Substitutions at a Designed Interface with Nitrogen Regulation Protein NR(I)

The target is nitrogen regulation protein NR(I) from Holospora, a bacterial regulator of nitrogen-responsive genes; the chain shown may be only one domain of it. The binder is a single chain of 92 residues. No laboratory measurements enter this account: the structures and the effects on binding alike are computed predictions.

Target sequence: MKCLIVDDDPGLLSVMHHYLCHHLPLNWMVYAAPNGLIARKLLHQHRGAHILITDRHMPGETGISLLQFTSEIWPNTRFILISSDQENLTIVKEDQSYVHFPHQQRLEGKGIFLKKPFSMNTLLESVQKLTTV

Starting design of the binder: SPNNYIVYPEMDPFTREDLEKILKEAKKDDKNGFFAKTIRAFIEKFDKGELTLAEQKVIDSIERVLKNGSPEQKEQFKLTLKDGIEFFIKHN

Folding the sequences together gives this model.
């Protein structure tokens, strides 16, 4: 299993990476990137990811833009989108831009929205839920 | 595993003096609060030569939120990171 975590906050990125590496099986590959440019390089280098975890708001490329890119090339990728804004859930449900994922059939079992603040255990449970479906 | 890695921007390692300055700022937020307790734990690891690069990245983020964060941003940071940081300290 391949998991990519993307967040421009170096402390949060480090904590999420460390926690997932300790709690996921050792045969998982967990990568972390500080931005969309590095995330895209890692995705190409490793031929995609099974799970993409990204903050929505990042300098340069947004988490939604990164999800759109990833879904076009690797359509079986499941995602966790991290946001501080409750309205992100509503936008994802609406038939807008890339977030046409609001079609419930496409989102059911494919993605989870994590509103900040969230615990590392909630993050882990979200990863596990996406791998068992 | 060589497949488990983080790509970080490079940063200069914190000195002992840097950590004491950060602790002073954390005490202004709350003398016995989450930030002060966390920085004291990292200073103890630093003094033993056990402070990791990953932990220095956490310290960097704590410093940034102490300097630039609103009360709401500080509280959000504490709530998001509490169990992950406690796990760091206890397991390495």

The site on the target combines several surfaces. An exposed strand runs from Met29 to Ala33, with Ile38, Leu42 and His46 on a helix nearby. A second helix offers Pro10 to Val15 and then a histidine-rich stretch, His17, His18, His22 and His23, around Tyr19. Loops add the acidic Asp9 and the run from Lys116 to Ser119. The starting design meets the strand with its N-terminal loop, residues 3 to 9, partly through backbone hydrogen bonds. Its third helix sits over Asp9, Pro10 and Gly11, and its fourth helix runs from the Lys116 loop to the histidines.

The first candidate carries Lys57Arg/Ser61Arg/Leu81Tyr on the binder. It is strongly disfavored by the calculation, and the starting design remains the best design so far. In that design, Lys57 lies against target Pro10, Ser61 hydrogen-bonds to Asp9 and to the backbone of Gly11, and Leu81 fills in against Leu12 and Val15. The model cannot place the new side chains dependably. One plausible reason is size, since Arg61 and Tyr81 are both much bulkier than the residues they replace.

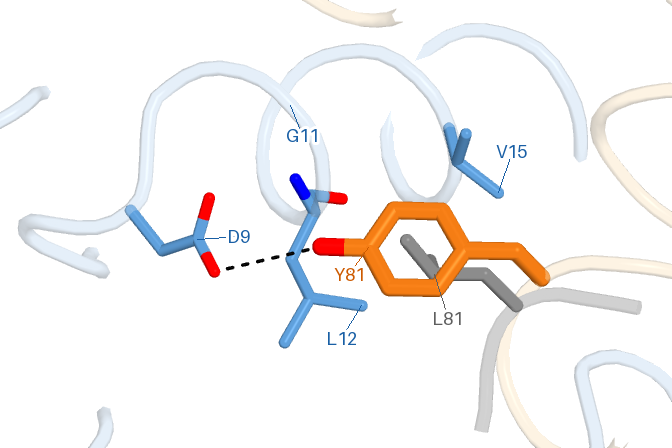
Leu81Tyr on the binder, with the old side chain in gray, the new one in orange and target residues Asp9, Gly11, Leu12 and Val15 in blue. Only one of the repeated predictions is pictured each time, with dashes for its possible hydrogen bonds; only those that persist from model to model count as bonds in the text.

The next candidate combines Asn3Val/Ile6Tyr/Asp83Phe. Its predicted affinity is much lower, so the starting design is kept. Asn3 rests on target Met29, and Ile6 sits against His17 and Ala32. Asp83 contacts Ser119 and Met120, and its side chain hydrogen-bonds to the backbone of Met120. No reliable new arrangement emerges, but phenylalanine has no side-chain group able to replace that hydrogen bond, which may contribute to the loss.

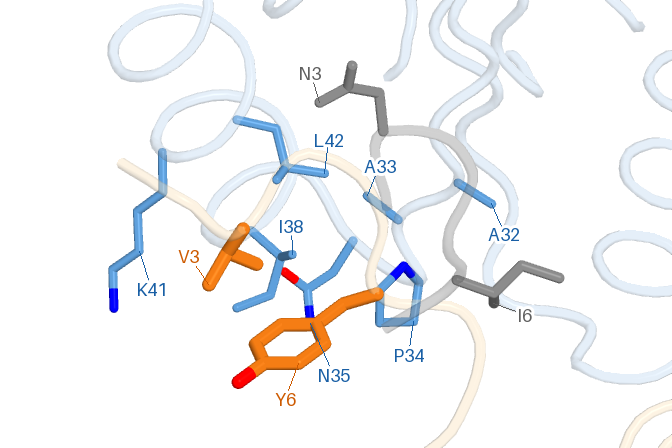
Ile6Tyr and Asn3Val laid onto the earlier design's pose, near target residues Ala32, Pro34, Ile38 and Leu42.

Another candidate brings together Asn4Trp/Lys57Leu/Val58Ser. It is far less likely to bind, by the model, and the starting design still stands. Asn4 touches target Cys21 while its side chain hydrogen-bonds to the backbone of Val30; Lys57 and Val58 meet Pro10 and Gly11. The pose of the variant is too uncertain to read. Tryptophan is far larger than asparagine, so crowding at position 4 is a reasonable suspicion, though the three substitutions are not separated.

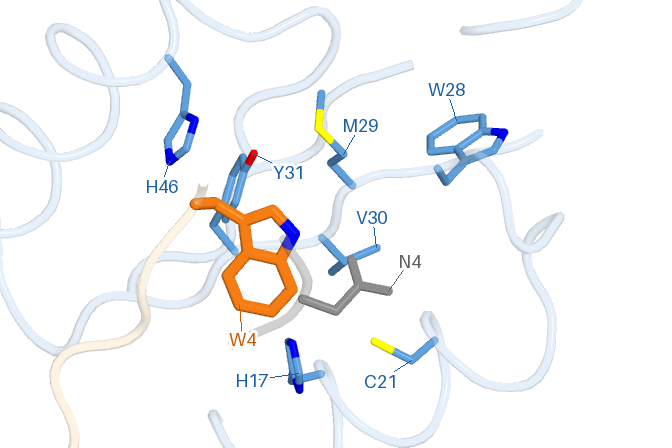
Asn4Trp laid onto the earlier design's pose, with target residues Cys21, Met29, Val30 and Tyr31 among those drawn.

In the candidate Val7Leu/Leu81Met/Phe87Pro, the changes are predicted to be deleterious, and the starting design is retained. Val7 pairs backbone to backbone with target Ala32 and rests on Ile38; Leu81 covers Leu12 and Val15; Phe87 spreads over His18, Tyr19, His22 and His23. The new contacts are unresolved. Position 87 lies in a helix, where proline is usually poorly tolerated, and this may account for part of the effect.

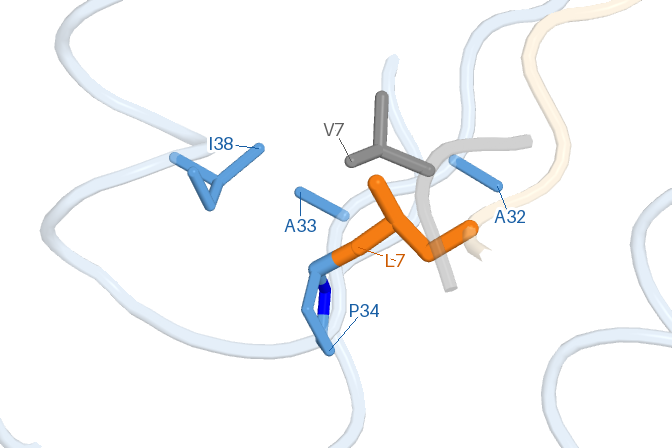
Val7Leu on the binder, with target residues Ala32, Ala33, Pro34 and Ile38.

The candidate Ala54Phe/Leu81Val/Phe88Thr is predicted to destabilize the complex, which leaves the starting design in place. Ala54 only grazes target Ser14, Leu81 contacts Leu12 and Val15, and Phe88 lies over Ser14, Val15 and His18. The model offers no trustworthy view of the replacements. Threonine is smaller and more polar than phenylalanine, so a weaker nonpolar contact at position 88 is one possible cause.

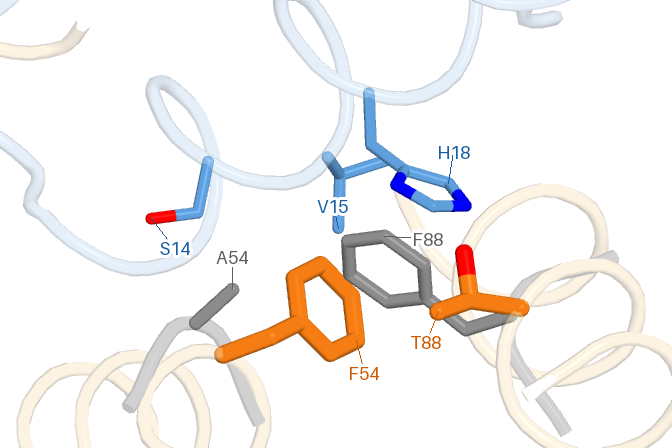
Phe88Thr and Ala54Phe on the binder, with target residues Ser14, Val15 and His18.

With Asn4Asp/Ser61Asp/Leu81Phe, the predicted affinity is lower, and the starting design continues as the best design so far. The contacts at stake are those of Asn4 with Cys21 and the Val30 backbone, Ser61 with Asp9 and the Gly11 backbone, and Leu81 with Leu12 and Val15. How the new residues sit remains unclear. Asp61 would place a second negative charge near the target's Asp9, a likely source of repulsion.

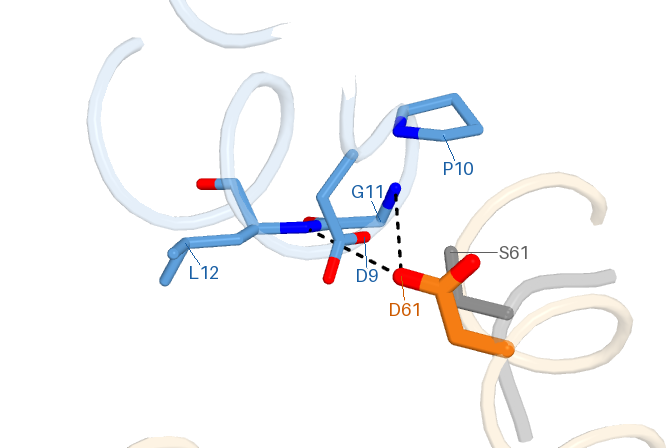
Ser61Asp on the binder, with target residues Asp9, Pro10, Gly11 and Leu12.

One candidate makes a single substitution, Gln76Glu. It is favored by the calculation by a large margin and becomes the best design so far. In the starting design, Gln76 lies against target Lys116. Glu76 keeps that contact and adds a hydrogen bond to Ser84, while Lys57 gains a backbone hydrogen bond with Gly11 elsewhere. Because nothing else changes, the predicted gain belongs to this substitution. A negative side chain beside a positive lysine is the probable reason.

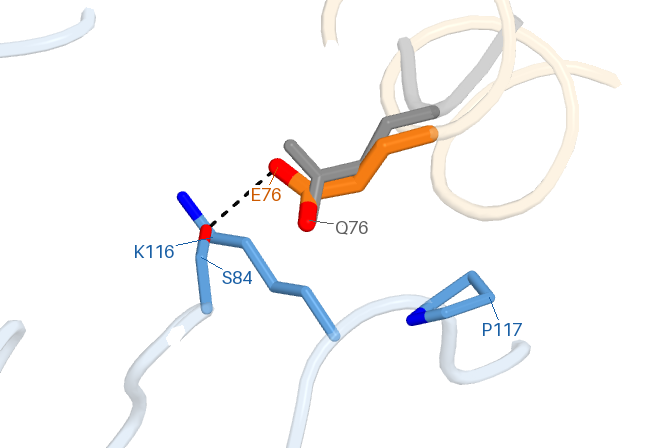
Gln76Glu on the binder, with target residues Ser84, Lys116 and Pro117.

Built on that design, the next candidate has Ile6Gln/Val58Tyr/Glu76Lys. It is much less likely to bind, by the model, so the Glu76 design is kept. Ile6 now contacts target Leu13, His17 and Ala32, Val58 meets Gly11, and Glu76 bonds to Ser84 beside Lys116. The replacements have no dependable pose. Lys76 would set two positive charges near each other, which plausibly hurts, although the other two substitutions may matter as well.

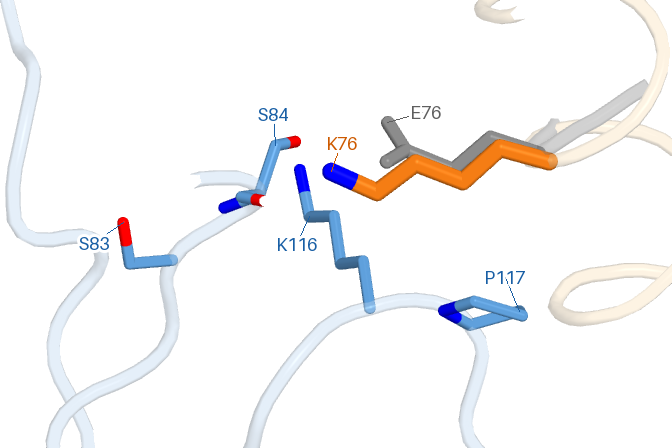
Glu76Lys laid onto the earlier design's pose, with target residues Ser83, Ser84, Lys116 and Pro117.

The candidate Tyr5Lys/Val58Ala/Phe88Gln is predicted to be strongly deleterious and is not carried forward. Tyr5 is a hub of the interface: its backbone pairs with target Val30 and Ala32, and its side chain contacts Tyr31 and Leu42 and hydrogen-bonds to His46. Val58 touches Gly11, and Phe88 covers Ser14, Val15 and His18. The new positions cannot be read with confidence. Lysine lacks the aromatic ring of tyrosine, a likely handicap at position 5.

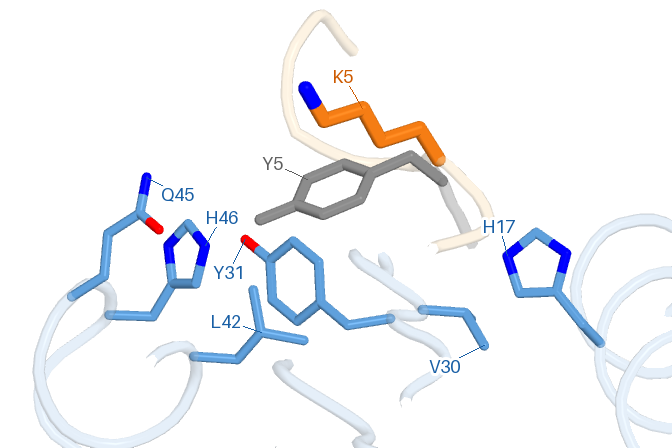
Tyr5Lys on the binder, with target residues Val30, Tyr31, Leu42 and His46 among those drawn.

For Ala54Thr/Thr80Gln/Gly84Ser, predicted affinity falls sharply, and the Glu76 design remains the best design so far. Thr80 contacts target Phe118, whereas Ala54 is only marginally near Ser14, and Gly84 near Val15 and Met120. Such modest contacts do not explain so large a loss, and the variant's own pose is uncertain.

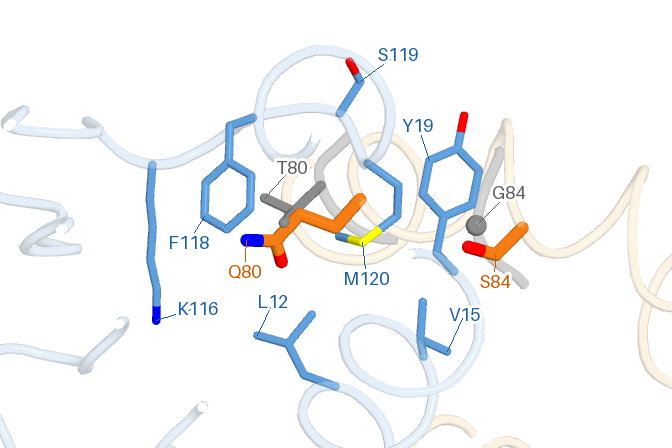
Thr80Gln and Gly84Ser on the binder, with target residues Val15, Lys116, Phe118 and Met120 among those drawn.

A further candidate joins Thr38Val/Lys57Tyr/Asp60Leu. It is predicted to stabilize the complex and replaces the Glu76 design as the best design so far. Position 38 has no steady contact with the target before or after. Tyr57 stays on target Pro10 but gives up the backbone hydrogen bond with Gly11; Leu60 rests on Pro10, which Asp60 scarcely reached. Val7 gains Leu42, while Arg64 loses Pro10. Nonpolar contact with proline may favor Leu60, but the gain cannot be divided among the three.

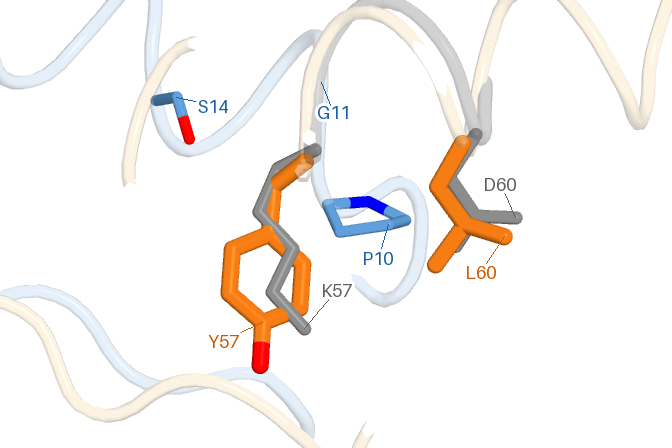
Lys57Tyr and Asp60Leu on the binder, with target residues Pro10, Gly11 and Ser14.

Asn92His is tested alone. It is predicted to be neutral, and the best design so far is unchanged. Asn92 lies against target His18, and His92 has no steady contact. Asp83 regains its contact and hydrogen bond at Met120, while Leu60 loses Pro10 and Thr80 loses Pro117. These gains and losses may roughly offset one another.

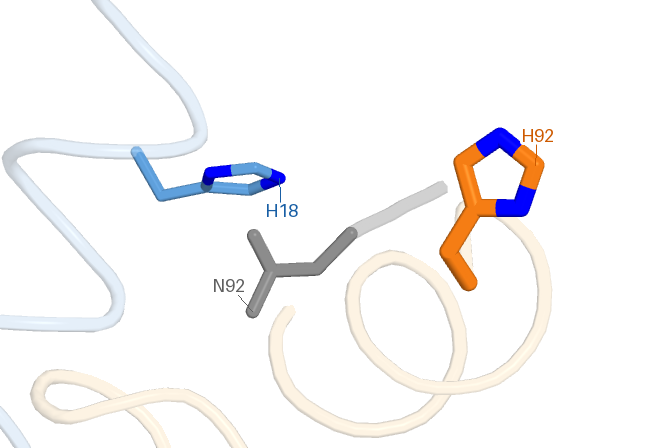
Asn92His on the binder, with target residue His18.

The candidate Ile22Val/Thr80Ile/Asn92Pro leaves predicted affinity about where it was, and it is not adopted. Position 22 makes no steady contact. Thr80 touches target Pro117 and Phe118; Ile80 instead touches Lys116 and Pro117. Pro92 has only a faint contact with His18 and His22. Elsewhere, Glu76 gains Pro117 but loses its bond to Ser84, Phe77 gains Asp9, Asp83 recovers its bond to the Met120 backbone, and Leu60 leaves Pro10. Again, the exchanges may balance.

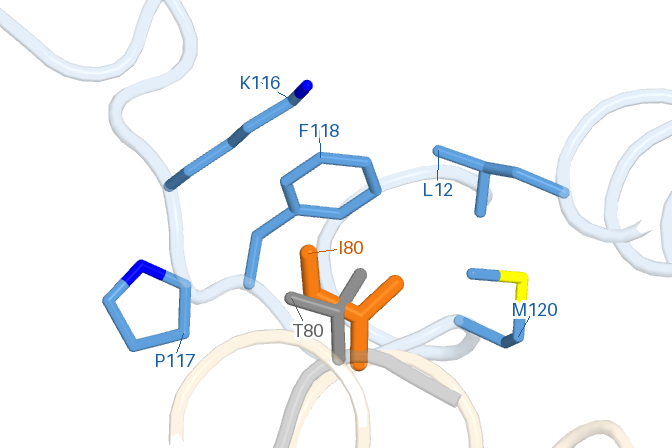
Thr80Ile on the binder, with target residues Lys116, Pro117, Phe118 and Met120 among those drawn.

With Tyr8Trp/Arg64Trp/Phe77Val, the complex is heavily disfavored by the calculation, and the best design so far holds. Tyr8 hydrogen-bonds to target Ser14, while Arg64 and Phe77 make only marginal contacts, near Asp8 and Pro10 and near Asp9 respectively. The model does not settle the new side chains. Tryptophan is bulkier than tyrosine, so a poorer fit at position 8 is possible but unproven.

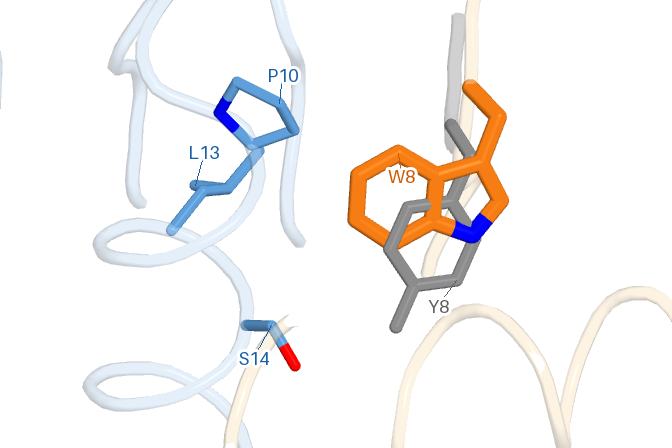
Tyr8Trp on the binder, with target residues Pro10, Leu13 and Ser14.

The candidate Tyr5Gln/Ile85Thr/Phe87Ser is predicted to destabilize the complex severely, and it is set aside. Here the new contacts are legible. Gln5 keeps the backbone pairing with target Ala32 but loses that with Val30, the backbone bond to His17 and the side-chain contacts with Tyr31, Leu42 and His46. Ser87 bonds to His18 in place of Phe87's broad contact with His18, Tyr19, His22 and His23. Position 85 stays marginal. Losing two aromatic side chains probably underlies much of the drop.

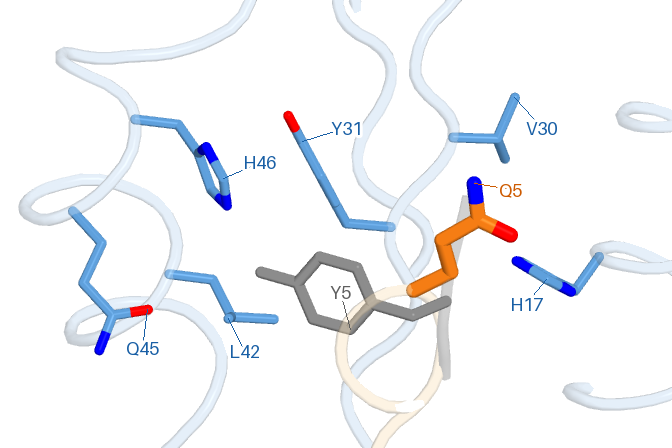
Tyr5Gln on the binder, with target residues His17, Val30, Tyr31, Leu42 and His46 among those drawn.

The candidate Asn3Gly/Glu55Met/Phe88Leu has higher predicted affinity and becomes the best design so far. Gly3 only brushes target Met29, Val30 and Tyr31, where Asn3 rested on Met29. Position 55 has no steady contact, and Leu88 keeps the contact with His18. Tyr8 gains Ser14 and Asp83 gains Met120, but Leu81 loses Val15 and Asn92 loses His18. These mixed changes do not clearly explain the improvement.

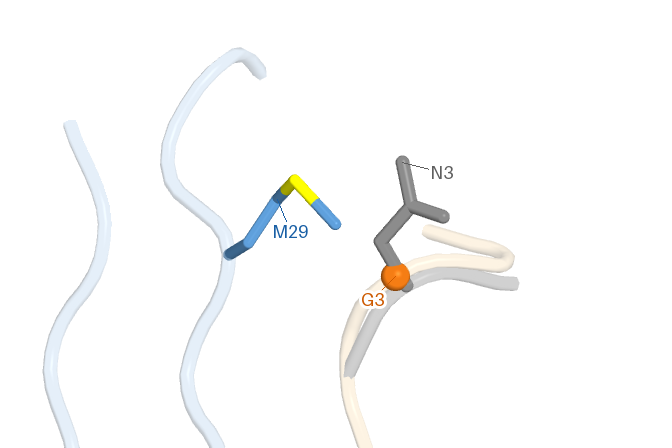
Asn3Gly on the binder, with target residue Met29.

That candidate is the best design overall, and it is predicted to bind far better than the starting design. It carries Asn3Gly, Thr38Val, Glu55Met, Lys57Tyr, Asp60Leu, Gln76Glu and Phe88Leu.

Best design overall: SPGNYIVYPEMDPFTREDLEKILKEAKKDDKNGFFAKVIRAFIEKFDKGELTLAMQYVILSIERVLKNGSPEQKEEFKLTLKDGIEFLIKHN

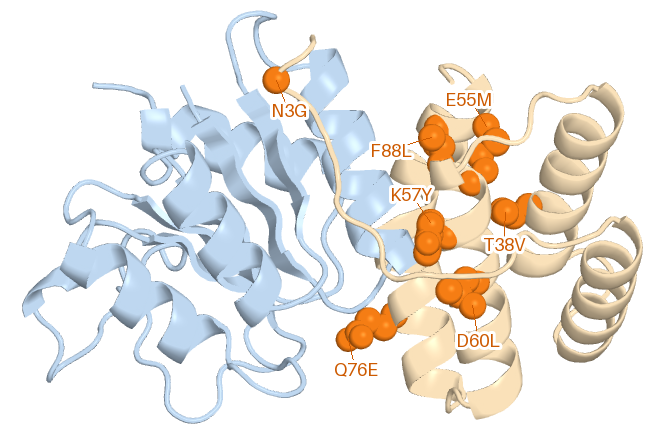
The whole complex of the best design, with the target in pale blue, the binder in pale orange and the side chains that differ from the start as orange spheres.

Taken together, the predictions favor a binder that pairs with the target's strand and keeps mostly nonpolar side chains over its helices. At position 5 they favor tyrosine, whose backbone meets His17, Val30 and Ala32 while its side chain reaches Tyr31, Leu42 and His46; lysine and glutamine both appear in strongly disfavored groups. Around it, Asn4, Ile6, Val7 and Tyr8 are best retained, though every substitution there was tested in company. Position 3 seems less demanding, since glycine occurs in a favored group.

Over Asp9, Pro10 and Gly11, the predictions favor a small polar serine at 61 and valine at 58. Tyrosine at 57 and leucine at 60 suit Pro10 in the best design, but leucine at 57 sits in a disfavored group, so nonpolar character alone is no guarantee. Near Lys116, glutamate at 76 has the clearest support because it was tested alone; lysine there is best avoided. The added bond to Ser84 seems less essential, as one neutral candidate loses it.

Along the fourth helix, leucine at 81 outlasts tyrosine, methionine, valine and phenylalanine, always in mixed groups. Aspartate at 83 suits the Met120 backbone, and a large aromatic at 87 suits the histidines and Tyr19, where proline and serine fare poorly. Position 88 appears to want a nonpolar side chain, phenylalanine or leucine, rather than threonine or glutamine. Position 92 is tolerant. What to avoid, then, is mismatched charge beside Asp9 or Lys116, polar replacements for the nonpolar contacts, and loss of the aromatic residues at 5 and 87.